# A minibinder and its target, replacement by replacement

Our starting design is a helical minibinder of 81 residues. It lays its first two helices across an integron-associated effector binding protein domain-containing protein from Planococcaceae, while its third helix meets the target's C-terminal tail.

The target: MQARLVKRERSYMVGIAVSIPSDQQQNIKLNKTVMKRLVSLQRYLTLQGTEEIIAIRSSKQHTEGHFDWVIGYDVPRRFLVHRDFTLCEVPSGTYFVGTKGARVESVYNSMKSHWVMAEMYDENKTLFERYTISGEDKRVEVFSRVKAKVNPLQNYA

The starting binder: SKKIKIEEVKELIKSGSDDEPEVMLAIIQLIIEKAEEFGLTPEQKQKFIEEFGKYDKAIKAKDKKKMLEVHDKVIKLLEAV

The predicted pose of the binder on its target:
């Protein structure tokens, strides 16, 4: 897995809300029904059809054993969206970014053992995925917000 | 093993910038707290403690040049492990 730290300013995305029985499976999140709805969303947003797909996990559980996601596209600012869509704010902060090919399951499997993910836990953790699915260079990146806890210097002196 | 963890830490420090000072300080802290797992000698651990102190001072002074100097020093210290 390739990993990096990225500082991000607050951003916005618009997507479709989905309830998924498995939190980390790419083919379930990006199934044929979802992809058809994304075509409609691209038209609504006047997009060119080559944009990266953003999938953000909601902190609220919709039903037991299911995870709520919003799947869609970056937008430059917040606005009132049609009732079929959801606007999400992506908080500013420092993000651990992992990538390992084109399958999100590969990234999550590698992230489980990464020492930053074990030690820099953010209780209000923002987690989102960014998919490049058009062209020849297909990839996925997982963004996880990290929180620093630093002891005073005198604890080491 | 320990070499694999060292390369992961070096990669993250190289990817970081002076715009992420609190997270970078926490990475230096983790090296100190996990010194035995990294296989550091007491002398090596003390050198990381010294760089931690320099970085903390640089954050308070908003001294980005000094922050980047500490980044380079920490990478060199990791290469010597």
């Amino acid at each position: 897995m390739q990993a990096r730290l990225v500082k991000r300013e607050r951003s916005y995305m618009v997507g479709i809300a989905v309830s998924i029985p498995s939190d980390q499976q790419q083919n379930i999140k990006l199934n044929k029904t979802v992809m058809k709805r994304l075509v409609s969303l691209q038209r609504y947003l006047t997009l060119q059809g080559t944009e990266e797909i953003i999938a953000i996990r909601s902190s609220k559980q919709h039903t037991e054993g299911h995870f709520d996601w919003v799947i869609g596209y970056d937008v430059p600012r917040r606005f009132l969206v049609h009732r079929d869509f959801t606007l999400c704010e992506v908080p500013s902060g420092t993000y651990f970014v992992g990538t390992k090919g084109a399958r999100v399951e590969s990234v999550y499997n590698s992230m489980k053992s990464h020492w930053v993910m074990a030690e820099m836990y953010d209780e209000n953790k923002t987690l989102f995925e960014r998919y490049t699915i058009s062209g020849e260079d297909k990839r996925v990146e997982v963004f996880s917000r990290v929180k620093a806890k630093v002891n005073p210097l005198q604890n080491y002196a | 093993s320990k070499k694999i963890k060292i390369e992961e830490v070096k990669e993250l420090i190289k990817s970081g910038s002076d715009d992420e000072p609190e997270v970078m300080l926490a990475i230096i802290q983790l090296i100190i707290e996990k010194a035995e797992e990294f296989g550091l000698t007491p002398e090596q651990k003390q050198k990381f403690i010294e760089e931690f102190g320099k970085y903390d001072k640089a954050i308070k002074a908003k001294d980005k040049k000094k922050m980047l100097e500490v980044h380079d020093k920490v990478i060199k210290l990791l290469e010597a492990v």

Helix 1 sets L12 between the target's strands and the segment around H114 and W115. Helix 2 runs between the target's W115 and its tail, which presents V150 and Y156. Every structure and every change in binding here is predicted, and nothing is measured.

## Helix 2 and its neighbours

We begin with E22D/V23A/L30F. Binder E22 grazes target A148 and V150, V23 rests on target L5, T94 and V146, and L30 lies against target W115 and E119. The modelled interface is essentially unchanged, so the start remains the running best. D22 forms a salt bridge with target K7, F30 adds target V116 and M120, and A23 keeps only L5. Gains and losses may cancel.

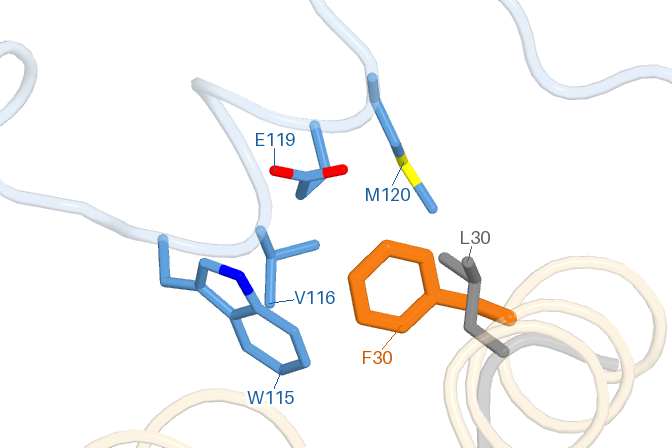
L30F beside target W115, V116, E119 and M120, with the old side chain gray, the new one orange and the target blue. Dashes in these pictures mark polar contacts in a single prediction; the text goes by what most predictions agree on, which may be fewer bonds.

Next comes E8K/S15F/F52S. E8 touches target H114, S15 meets target R4 and hydrogen-bonds to the L5 backbone, and F52 covers target V150, L153 and Y156. The modelled interface deteriorates sharply. No reliable placement emerges, and we cannot apportion the blame.

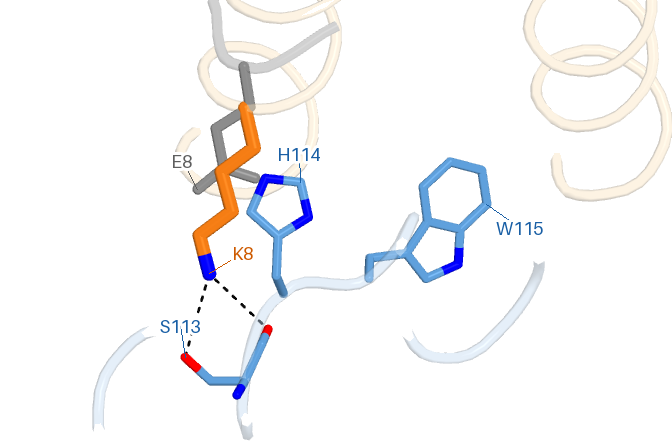
E8K beside target S113, H114 and W115.

Q29S shortens a glutamine that lies on target V150, N151 and Y156, hydrogen-bonding to the N151 backbone and to Y156. The modelled interface holds steady, and we keep glutamine. Serine hardly reaches the tail, which suggests those bonds contribute little overall.

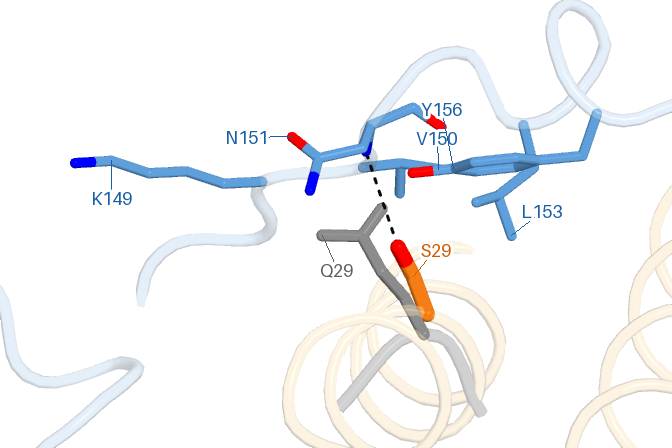
Q29S beside target V150, N151 and Y156.

E8Q removes the charge from the residue against target H114. The modelled interface improves greatly, and this mutant becomes the running best. Q8 touches target H114 and W115 and hydrogen-bonds to the W115 backbone, as binder K5 now does too. An amide can donate a hydrogen bond where a carboxylate cannot, and costs less to bury, which may help seat helix 1.

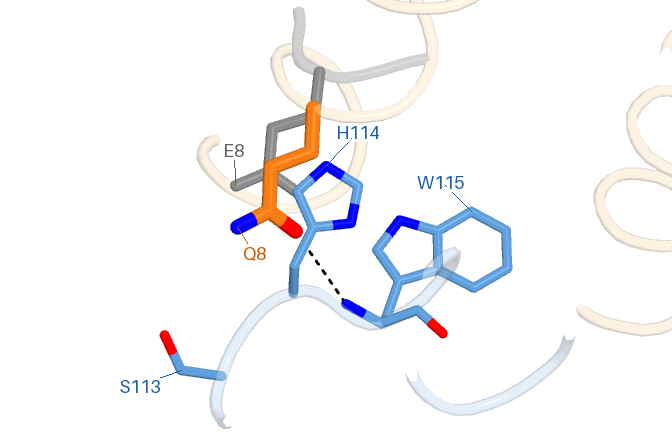
E8Q beside target S113, H114 and W115.

L30I reshapes the leucine now touching target W115, E119 and M120. We see a large deterioration in the modelled interface. Isoleucine keeps those partners, but binder K5, Q8 and V9 lose contacts with target W115 or V116. Branching nearer the backbone may disturb how both helices sit.

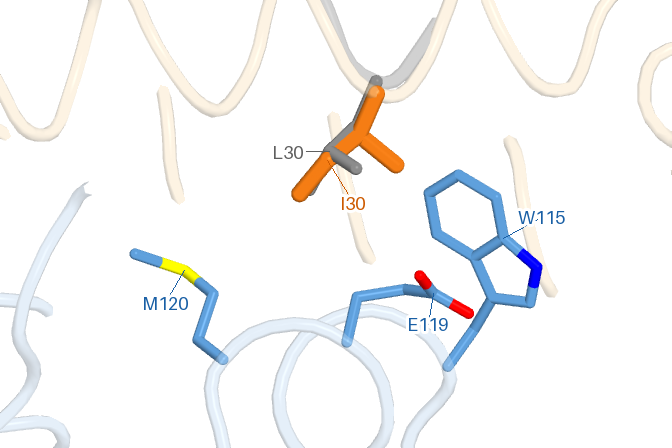
L30I beside target W115, E119 and M120.

E22M replaces the glutamate that skims target A148 and V150. Here the modelled interface improves, and M22 joins Q8 in the running best. Methionine settles against V150, plausibly because a flexible nonpolar chain suits that valine better than a charge does.

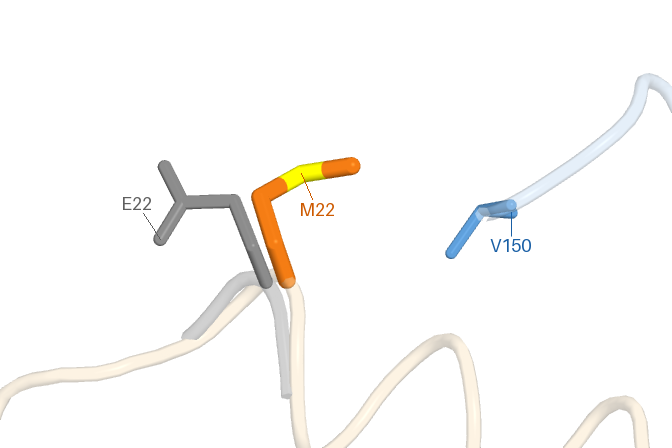
E22M beside target V150.

With M22 in place, L30I returns, again replacing the leucine against target W115, E119 and M120. The modelled interface deteriorates severely. I30 trades target W115 for V116, and binder E11 loses target A3. The details differ, but both results suggest that isoleucine's shape fits poorly here.

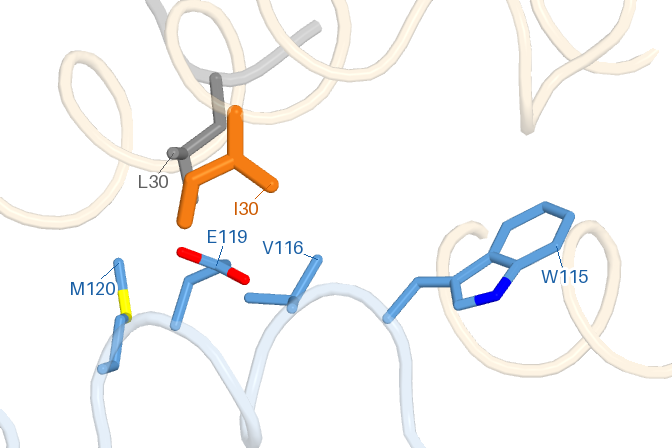
L30I beside target W115, V116, E119 and M120.

## The binder's loop and the target's tail

E20D shortens a loop residue that touches target K7 and hydrogen-bonds to target T94. Little changes in the modelled interface, and the running best stands. Aspartate loses K7 but keeps the bond to T94, which may be all this position needs.

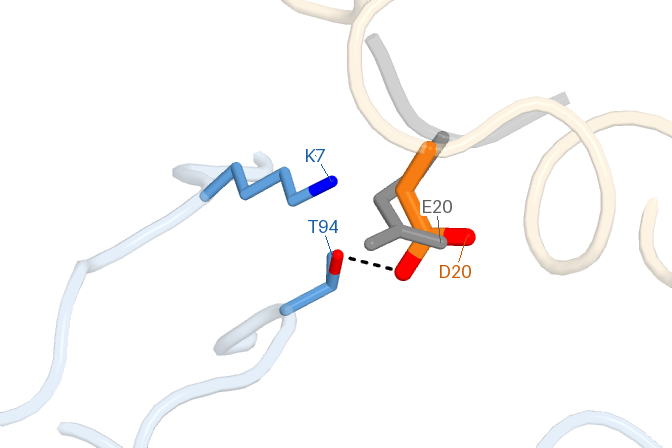
E20D beside target K7 and T94.

Now consider Q8E/L25M/Q29K. Q8 lies on target H114 and W115, L25 and Q29 both touch target V150, and Q29 bonds to the target's N151 backbone. The modelled interface deteriorates greatly. M25 keeps V150 and K29 keeps the backbone bond, but E8 leaves its partners and merely brushes target M1. Given E8Q, the reversal is the likeliest cause, though this mutant does not isolate it.

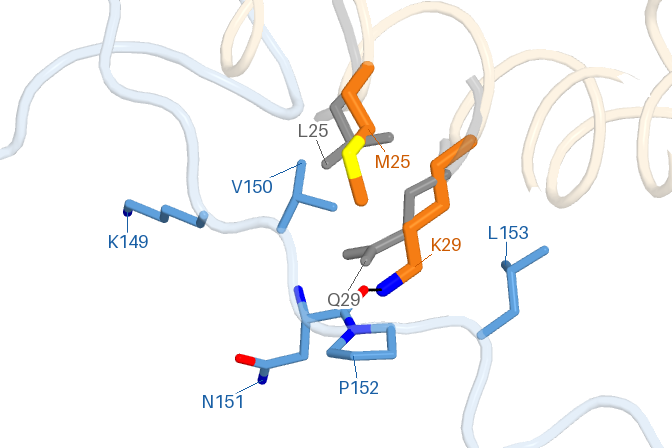
Q29K and L25M beside target V150, N151 and L153.

Q29L/K34Y/K45L replaces that same Q29, along with K34, which rests on target W115 and forms a salt bridge with target E119, and K45, which scarcely reaches target Y156. The deterioration in the modelled interface is large, leaving no dependable arrangement. Losing the salt bridge could matter, but so could either other replacement.

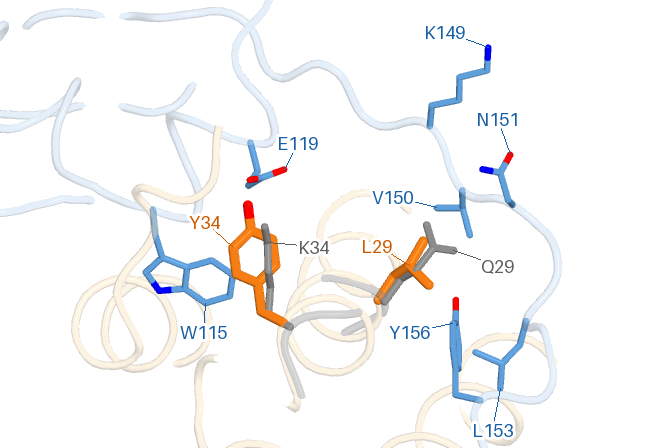
Q29L and K34Y, with the mutant laid onto the earlier design's pose, beside target W115, E119, V150 and N151.

## Around the target's W115 and M120

In V9I/E11D/A26L, the outgoing V9 touches target W115 and V116, E11 bonds to the target's A3 backbone, and A26 grazes target M120 and V150. The modelled interface deteriorates. I9 keeps its partners and L26 reaches target M120 and A148, but D11 loses its bond and binder L12 loses target F96. Helix 1 may have shifted, though we cannot say which replacement is responsible.

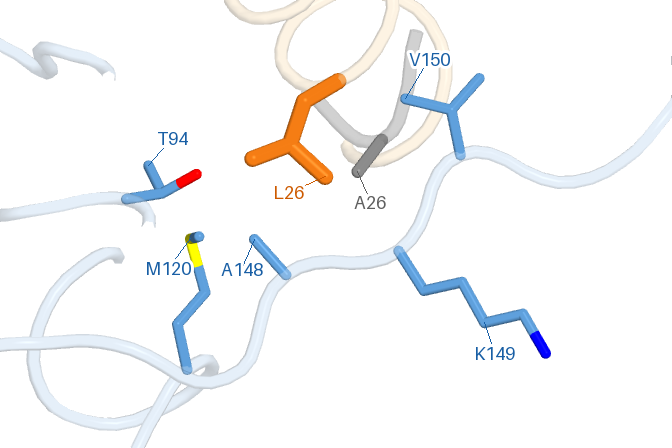
A26L beside target M120, A148 and V150.

K5S trims a lysine that lies along target W115 and bonds to it through the binder's backbone. The modelled interface deteriorates steeply, and the binder has no convincing placement. Serine has the same backbone, so the long side chain probably matters, perhaps by covering the tryptophan ring.

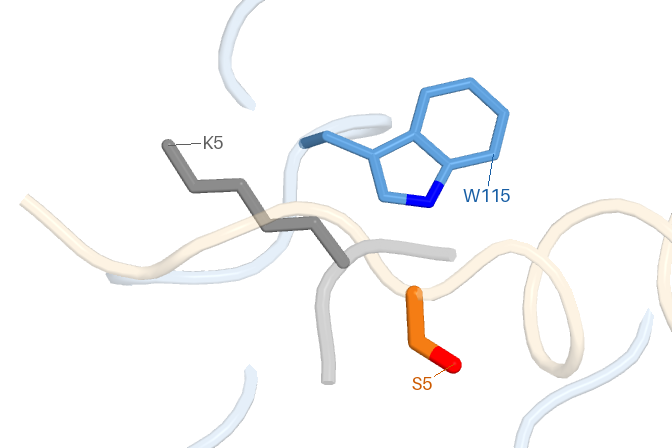
K5S beside target W115.

I31S changes a residue in only glancing contact with target W115. Again the modelled interface deteriorates, though less dramatically. Serine makes no lasting target contact, and binder V9 loses target V116. The contacts explain little, but isoleucine may support the binder's own packing.

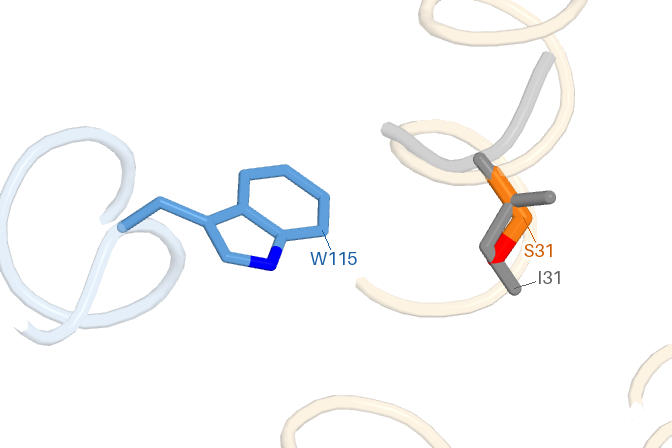
I31S beside target W115.

Take E20D/A26R/F38L. E20 meets target K7 and T94, A26 skims target M120 and V150, and F38 rests on target W115. The modelled interface improves, and all three replacements enter the running best. D20 keeps T94, L38 keeps W115, and R26 stretches across target M120, A148 and V150. Since E20D alone is neutral, arginine's long hydrocarbon stem is a plausible contributor, but we cannot separate it from F38L.

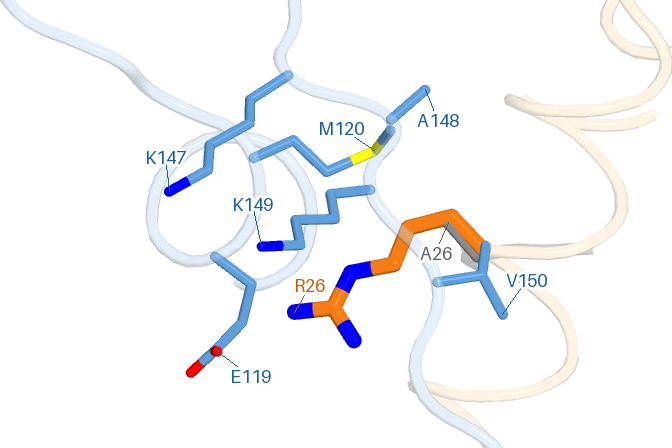
A26R beside target M120, A148 and V150.

## The target's strands and tail

L12F enlarges the leucine nestled among target A3, R4, L5, F96, H114 and V116. A large deterioration of the modelled interface follows. Phenylalanine retains those neighbours and adds target M117, yet binder K5 loses its bond to target W115, and Q8 swaps packing on W115 for a backbone bond. The ring may be too bulky to let the helix sit as before.

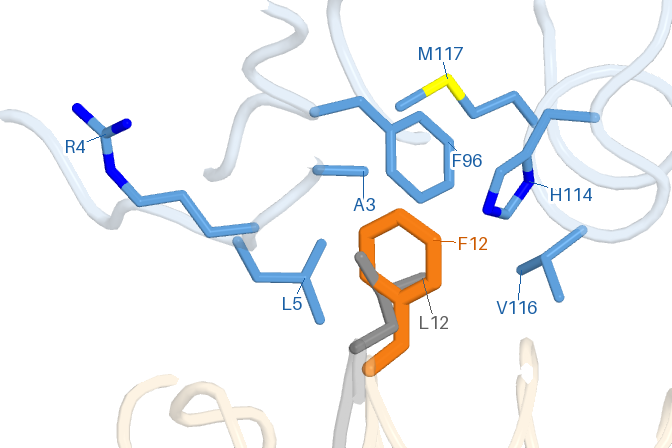
L12F among target A3, L5, F96, H114, V116 and M117.

In S17A/Q29E/F52Y, S17 initially brushes target L5, Q29 lies along target V150, N151 and L153, and F52 covers target V150 and L153. The modelled interface stays about level, and the mutant is not kept. A17 remains peripheral, while E29 and Y52 retain only L153. This edge seems to tolerate some loss of contact.

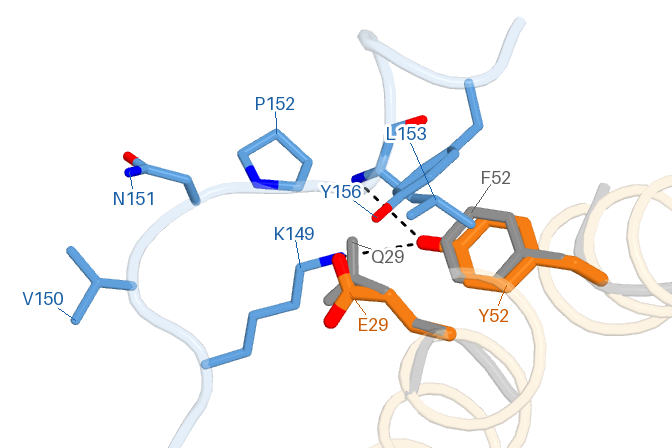
Q29E and F52Y beside target V150, N151, L153 and Y156.

## The whole interface

The best design overall carries E8Q/E20D/E22M/A26R/F38L, and its modelled interface is confidently predicted and greatly improved over the start.

Its sequence: SKKIKIEQVKELIKSGSDDDPMVMLRIIQLIIEKAEELGLTPEQKQKFIEEFGKYDKAIKAKDKKKMLEVHDKVIKLLEAV

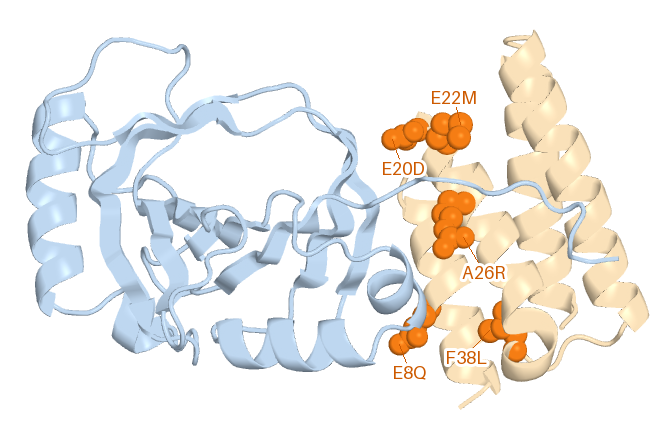
The final complex, with the target pale blue, the binder pale orange and side chains that differ from the start as orange spheres.

So what does this target want? The predictions favor a binder that surrounds target W115, using a long lysine at 5, a neutral amide at 8 and nonpolar side chains at 9, 30 and 38, with K34 paired to target E119. They favor leucine at 12 against the strands, and methionine at 22 against target V150. Arginine at 26 fits nearby, although its benefit is seen only in combination.

Binder position 20 accepts either acid and position 29 can shrink to serine, while an aromatic ring at 52 is the cautious choice. The predictions argue against glutamate at 8, phenylalanine at 12, isoleucine at 30 and serine at 5 or 31. Above all, they favor replacements that leave the packing around target W115 intact.